# Fitting a minibinder to proteasome assembly chaperone 4

The starting design is a 63-residue minibinder whose two helices, joined by a loop, lie against the strands of proteasome assembly chaperone 4 from Saprolegniaceae. Every structure and outcome here comes from a model's prediction, and none from an experiment.

Target sequence: MADQVTTMMDGLHVAQDPAAADGARIINFSSKFVDQAFNVQLWLLEHACFVWIGLTSDAAALGSLSTAIKTPYDPFPLAASLLGGPGDEAEAQIAQRLVLKTKKQVFVSCNLPDDPELAAFVERAILARLRDEAFV

Starting binder: DEDEEDEAREAMFKALFRDWWREFIRLLKAFADGGPIGFDPDQIRRVEKNYLKLEEKVLRRRR

The two are predicted to dock like this:
């Protein structure tokens, strides 16, 4: 059985909270998949969330950005690229799947190499943290 | 009346869509000034422009 949560840091420990905005929760966590360490930053808002993902070895940059939202026109969430142009289907698909779980608009910046196993692991870690935060 | 219910659902979606954007962009701009993620002001302007295009496309959609 895969490690439960795979090194998820509990929200009961001290989290650095940048004083960015009222009503928003900023969560940072790190984990490791095999030999690849990654960072995740979550912005939890009333009607939306933002998810930033990057390797610890890389400089933290926005890179690319996609958004997804459930519309009244289609049962499957609509996705669109906001930065970096089309071609990062994994980023947009992560956003769409997170919309289905959170029922909110999702913004994702995924700065991982093209490695489906890594991406799947990171998405599971994100979902586990969102459940711990009662966002899901 | 199903037509009235659909119009109300669409109107609520469009109102919430605008509200979600305002919260997100406010946080993005705040983090660009001193956050741990390096945000380029030109990237922020591009994101705003592209979101307005998306908003126009979504808000004009009918049926």
């Amino acid at each position: 059985m895969a490690d439960q949560v795979t090194t998820m840091m509990d929200g009961l420990h001290v989290a650095q909270d940048p004083a960015a905005a009222d009503g928003a929760r900023i969560i940072n966590f790190s984990s490791k998949f095999v030999d690849q360490a990654f960072n995740v930053q979550l912005w939890l808002l009333e009607h939306a969330c933002f998810v930033w993902i990057g390797l610890t070895s890389d400089a933290a940059a926005l890179g690319s950005l996609s958004t997804a939202i459930k519309t009244p026109y289609d049962p499957f969430p609509l996705a669109a690229s906001l930065l970096g142009g089309p071609g990062d289907e994994a980023e947009a698909q992560i956003a769409q799947r997170l919309v289905l779980k959170t029922k909110k608009q999702v913004f994702v910046s995924c700065n991982l190499p093209d490695d489906p196993e890594l991406a799947a692991f990171v998405e599971r870690a994100i979902l586990a943290r969102l459940r711990d935060e009662a966002f899901v | 009346d199903e037509d009235e219910e659909d119009e109300a659902r669409e109107a609520m979606f469009k109102a919430l869509f605008r509200d979600w954007w305002r919260e997100f962009i406010r946080l993005l701009k705040a983090f660009a000034d001193g956050g741990p993620i390096g945000f380029d002001p030109d990237q922020i302007r591009r994101v705003e422009k592209n979101y307005l295009k998306l908003e126009e496309k979504v808000l004009r959609r009918r049926r």

On the binder's first helix, Phe13, Phe17 and Trp20 gather around the target's Ile69. Farther along, Phe24, Leu27, Leu28 and Phe31 cover the target's Trp43. In the loop, the binder's Gly38 makes a backbone-to-backbone hydrogen bond with the target's Ala60. The second helix runs along the target's Ala80, Leu82 and Leu83.

Each step mutates the parent sequence, meaning the best design so far, and is judged against it.

## The nonpolar faces of the helices

Problem 1. Is the L54R variant predicted to be a stronger binder than the parent sequence?

Solution. No, far weaker. Leu54, on the binder's second helix, rests against the target's Ala80. With arginine there, the complex cannot be modelled reliably. A likely reason is that this nonpolar patch offers little to compensate a charged group drawn out of water.

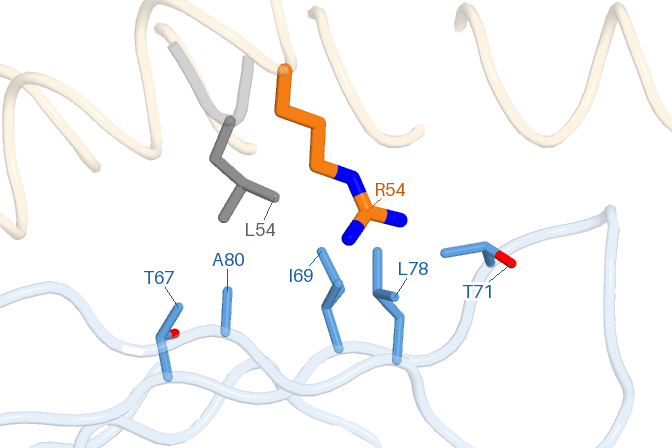
L54R, overlaid on the parent's pose near the target's Ile69, Leu78 and Ala80, with the old side chain gray, the new one orange and target residues blue. In every panel, a dashed line is a polar contact in that particular model; a bond that most other predictions lack is treated as absent in the text.

Problem 2. Does F24L improve predicted recognition of the target?

Solution. No, recognition worsens. Phe24, on the binder's first helix, reaches the target's Trp43, Phe50, Leu65 and Phe107, while leucine keeps only Phe107. The binder shifts, and its Phe13, Leu28 and Phe31 lose contacts too. New interactions, including a salt bridge from binder Arg26 to target Asp22, do not make up the loss. The ring seems to fill a space that leucine cannot span.

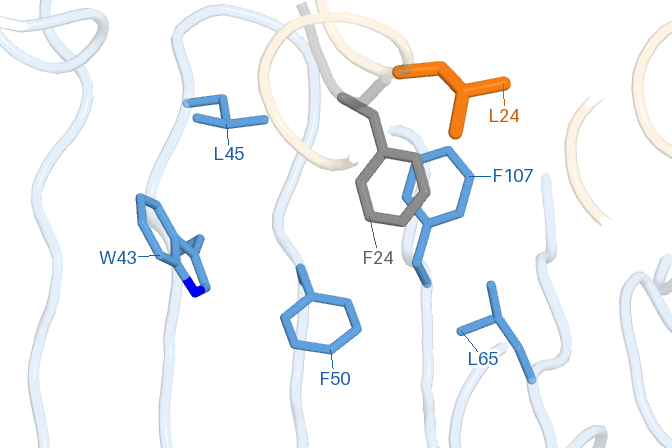
F24L among the target's Trp43, Phe50, Leu65 and Phe107.

Problem 3. Can I order A30Y with V47R and expect to keep binding?

Solution. No, predicted binding drops sharply. Ala30, on the binder's first helix, has no lasting contact with the target, whereas Val47 on the second nestles against the target's Leu65, Leu82 and Leu83. The variant finds no dependable pose. A large, charged residue among those leucines is the natural suspect, but neither mutation is tested alone.

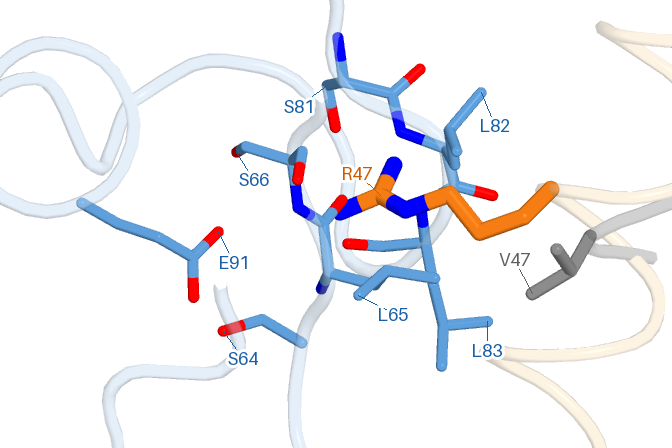
V47R, overlaid on the parent's pose near the target's Leu65, Leu82 and Leu83.

Problem 4. Is L54I expected to bind more strongly than the parent sequence?

Solution. No, more weakly. Leucine touches the target's Ala80, but with isoleucine the binder's placement becomes uncertain. The two are equally large and similarly nonpolar, so shape may be the cause: isoleucine branches next to the backbone, which changes its reach and suits a helix less well.

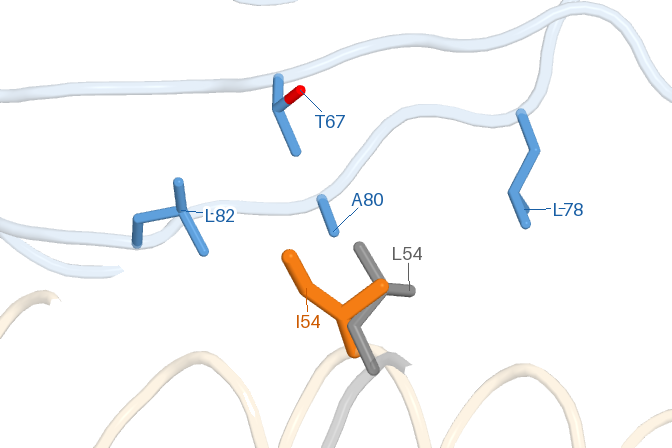
L54I beside the target's Thr67, Leu78, Ala80 and Leu82.

## Along the first helix

Problem 5. Does E10D confer better recognition in the model?

Solution. No, recognition is essentially unaffected. Near the start of the binder's first helix, Glu10 lies against the target's Tyr73 and hydrogen-bonds to it. Aspartate does both as well, so this contact appears to tolerate a shorter acid.

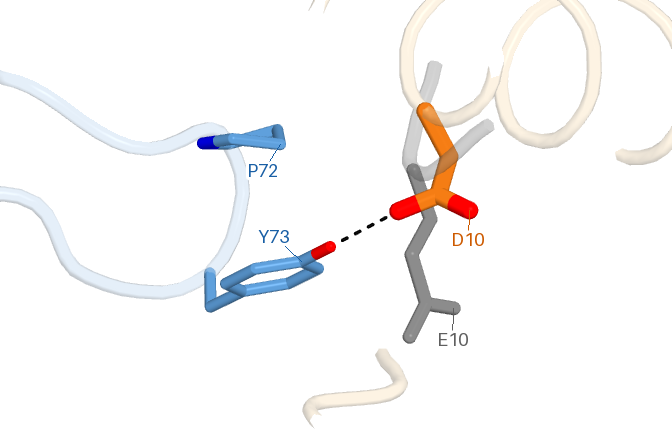
E10D next to the target's Pro72 and Tyr73.

Problem 6. Can I order F17Y without worrying about a predicted loss of binding?

Solution. No, binding likely drops. The binder's Phe17 leans on the target's Ile69, and the tyrosine variant yields no trustworthy pose. The added hydroxyl may be hard to accommodate among this parent's side chains, though the contacts do not show why.

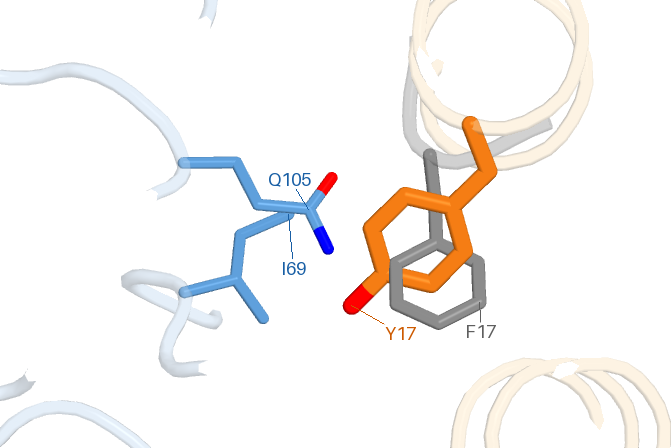
F17Y near the target's Ile69 and Gln105.

Problem 7. Is the W20E variant modelled as a stronger binder than the parent sequence?

Solution. Yes, stronger. The binder's Trp20 presses against the target's His47, Ile69 and Gln105. Glutamate gives up Ile69 and Gln105, settles against His47 and Ala48, and hydrogen-bonds to the backbone of His47. That bond may help, but the gain could also come from removing a bulky ring from a partly polar site. W20E joins the parent sequence.

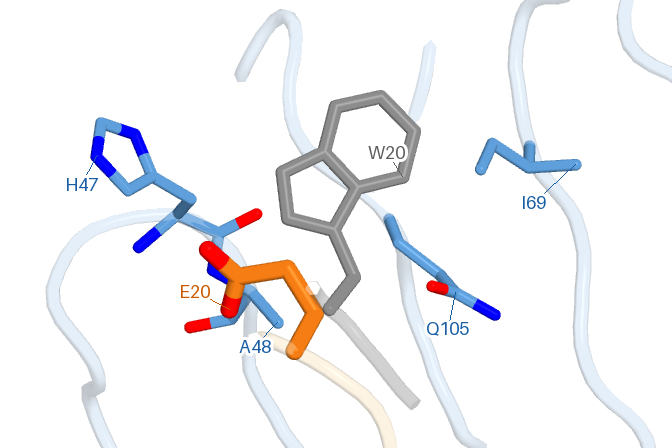
W20E beside the target's His47, Ala48, Ile69 and Gln105.

Problem 8. Does R9Q improve computed recognition of the target?

Solution. No, it stays about the same. Neither arginine nor glutamine keeps contact with the target from this early position in the binder's first helix, which probably explains why losing the charge matters so little.

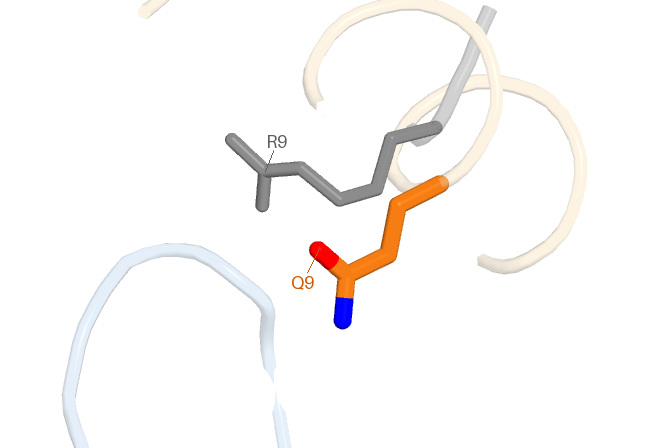
R9Q, with the earlier binder overlaid on the new pose and no target residue near enough to draw.

Problem 9. Can I order L28V and expect binding to survive?

Solution. Yes, predicted binding holds steady. The binder's Leu28 touches the target's Trp43, and the smaller valine still reaches it. In the loop, binder Ile37 picks up the target's Gln41 and Phe50, with no net benefit. Either aliphatic side chain seems adequate here, and the parent sequence keeps leucine.

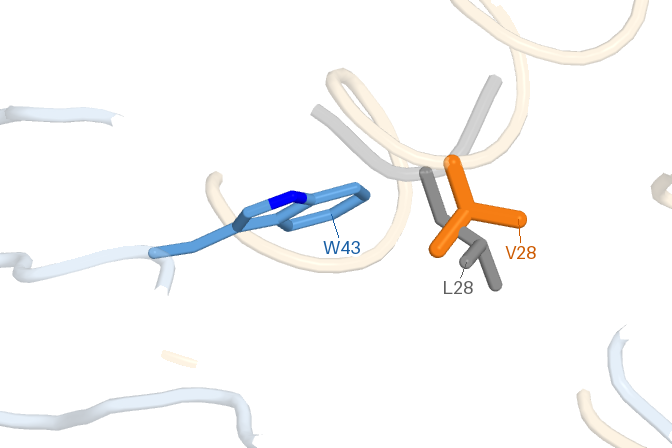
L28V against the target's Trp43.

Problem 10. Is A30L predicted to bind more strongly than the parent sequence?

Solution. No, the two are about equivalent. The binder's Ala30 makes no regular contact, and leucine only grazes the target's Asp22. A nonpolar side chain presumably has little to gain beside a charged residue it hardly reaches.

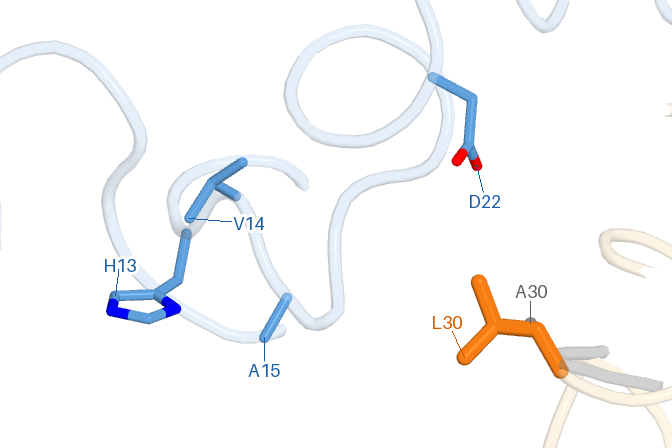
A30L near the target's His13, Val14, Ala15 and Asp22.

## The helices and their connecting loop

Problem 11. Do F17Y and F39L together improve predicted recognition?

Solution. No, recognition is little changed. The binder's Tyr17 meets the target's Ile69 as phenylalanine does, and in the loop Leu39 preserves the contact of Phe39 with the target's Leu62. Compare step 6, where F17Y is harmful. Replacing nearby Trp20 may have made room for the hydroxyl, although F39L could also contribute. The cost of a mutation can depend on the rest of the sequence.

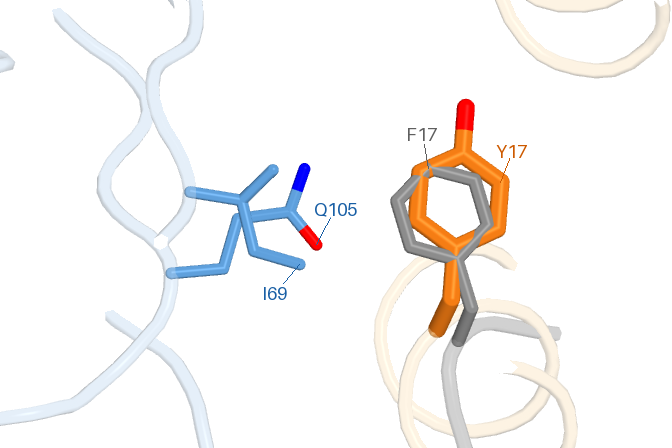
F17Y beside the target's Ile69 and Gln105.

Problem 12. Can I order E20K with F31M without expecting to lose binding?

Solution. Yes, binding should hold steady by the prediction. The binder's Lys20 lies against the target's His47 and Gln105, lacking the hydrogen bond that Glu20 makes to the His47 backbone. Binder Glu23 supplies that bond instead, while binder Leu16 loses touch with His47. At the far end of the helix, Met31 meets the target's Ile26 and Trp43, as Phe31 does. In this pairing, neither a negative charge at 20 nor a ring at 31 appears essential.

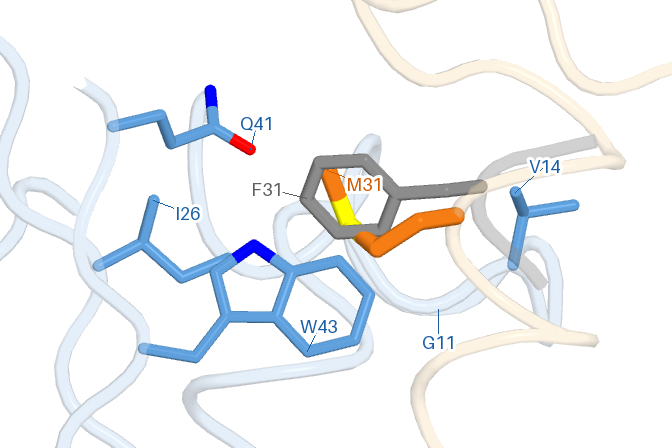
F31M near the target's Ile26, Gln41 and Trp43.

Problem 13. Is the L54F variant computed to be a stronger binder than the parent sequence?

Solution. Yes, stronger. In the current parent, Leu54 touches the target's Leu78 and Ala80. Phenylalanine keeps these and extends to the target's Thr67, Ile69 and Ala79, while binder Lys57 gains contact with Leu78. A broad, uncharged ring seems to cover this surface more fully. That fits the losses with charged arginine and branched isoleucine, though both arise in an earlier parent. L54F is carried forward.

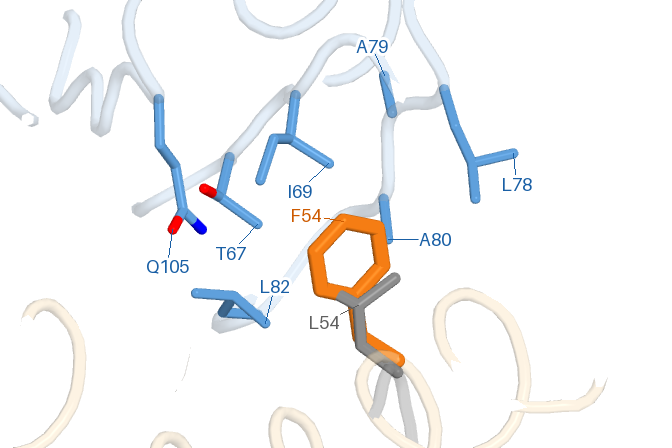
L54F among the target's Thr67, Ile69, Leu78, Ala79 and Ala80.

## Around the rim of the interface

Problem 14. Does L16F confer improved recognition in the prediction?

Solution. No, recognition is about the same. Leucine and phenylalanine both lie against the target's His47 from the binder's first helix, so the ring finds no new partner. Elsewhere, binder Lys57 slips off the target's Leu78 at no evident cost.

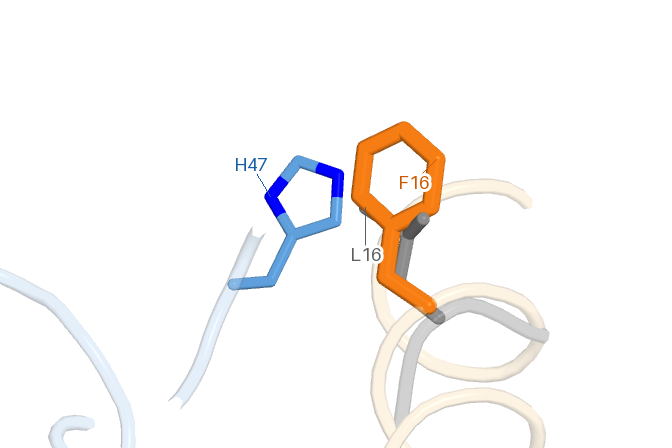
L16F next to the target's His47.

Problem 15. Can I order E20P with E23L and count on predicted binding?

Solution. Yes, it should hold steady. The binder's Pro20 only brushes the target's His47, Ala48 and Gln105, and the hydrogen bond from Glu20 is gone. Leu23 sits more firmly on the target's Asp22 and Leu45 than Glu23 does. Binder Met12 gains the target's Pro72 and Tyr73, while binder Glu10 loses its hydrogen bond to Tyr73, among other small exchanges.

Gains and losses may cancel. Still, with lysine and proline both tolerated in paired mutations, the benefit in step 7 may owe more to removing tryptophan than to adding glutamate.

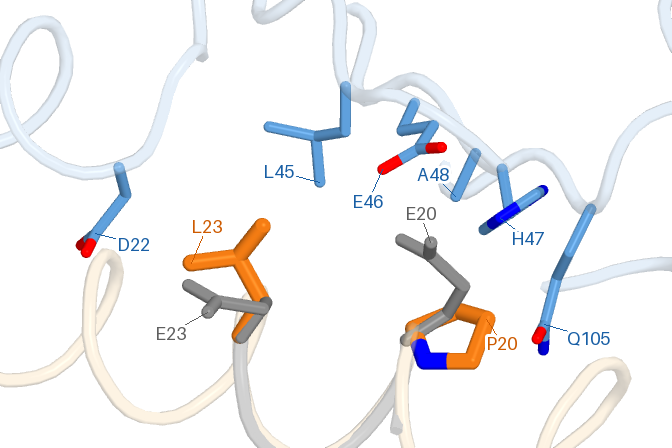
E20P and E23L near the target's Asp22, Leu45, His47, Ala48 and Gln105.

Problem 16. Is K57Q expected to be a stronger binder than the parent sequence?

Solution. No, roughly equivalent. Late in the binder's second helix, Lys57 rests on the target's Leu78, whereas glutamine merely skims Leu78 and Ala80. Binder Val47 also loses the target's Leu83. Neither contact appears to carry much weight.

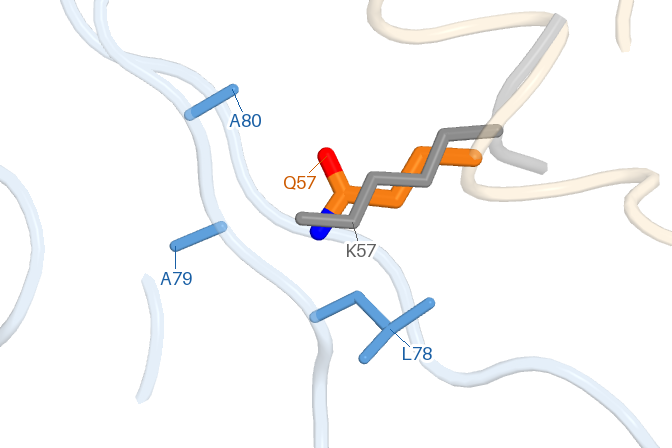
K57Q beside the target's Leu78, Ala79 and Ala80.

Problem 17. Do D19R and I37M together improve modelled recognition of the target?

Solution. Yes, recognition improves. Asp19, on the binder's first helix, has no stable partner, but arginine forms a salt bridge with the target's Glu46 and a hydrogen bond to its His47. In the loop, Ile37 touches the target's Trp52, Ala61 and Leu62, and methionine retains only Trp52. Binder Lys57 also leaves the target's Leu78.

A long, positive side chain facing Glu46 offers a plausible explanation, especially with the binder's negative Glu20 close to that same acid. Neither mutation is tested alone, however, so the credit belongs to the pair. Both are kept.

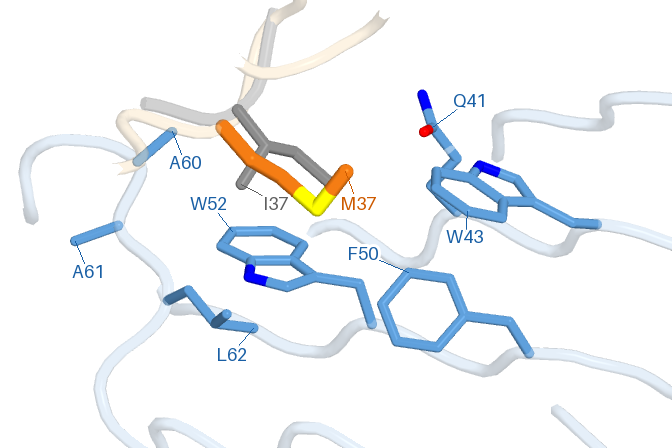
I37M near the target's Trp52, Ala60, Ala61 and Leu62.

## What the target wants from a binder

The best design carries D19R, W20E, I37M and L54F. It is predicted to bind far better than the starting design, with a confidently modelled interface.

Final binder: DEDEEDEAREAMFKALFRREWREFIRLLKAFADGGPMGFDPDQIRRVEKNYLKFEEKVLRRRR

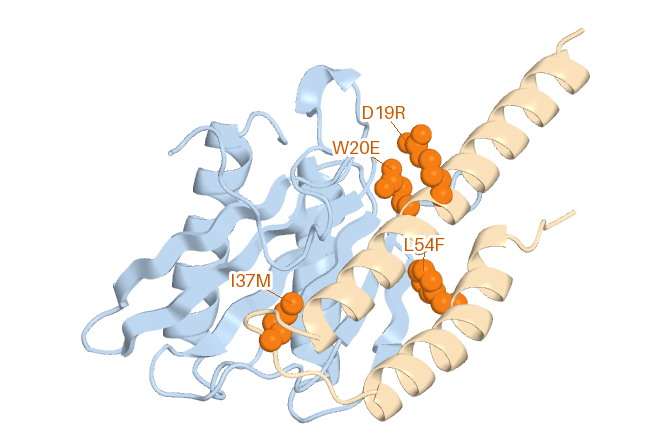
The final complex, with the target pale blue, the binder pale orange and side chains that differ from the start as orange spheres.

The predictions favor a nonpolar core with aromatic rings at binder positions 24 and 54. Phe24 spans the target's Trp43, Phe50, Leu65 and Phe107, and Phe54 covers the target's strand surface from Thr67 and Ile69 to Ala80. Around them, binder Phe13 and Phe17 meet target Ile69, binder Leu27, Leu28 and Phe31 cover target Trp43, and binder Val47 sits against target Leu65 and Leu82. Positions 28, 31 and 39 accept other nonpolar residues, the latter two in paired mutations.

Beside the target's Glu46 and His47, the predictions favor something less bulky than tryptophan at binder position 20, and arginine at 19 when accompanied by methionine at 37. Hydrogen bonds from binder Gly38, Asn50 and Tyr51 to target Ala60, Leu82 and Gln105, respectively, appear in both the starting and final designs, though no step tests them. The single mutations at binder positions 9, 10, 16, 30 and 57 make little difference.

The predictions argue against shrinking Phe24 to leucine, placing arginine or isoleucine at 54, combining Arg47 with Tyr30, and introducing Tyr17 while Trp20 remains.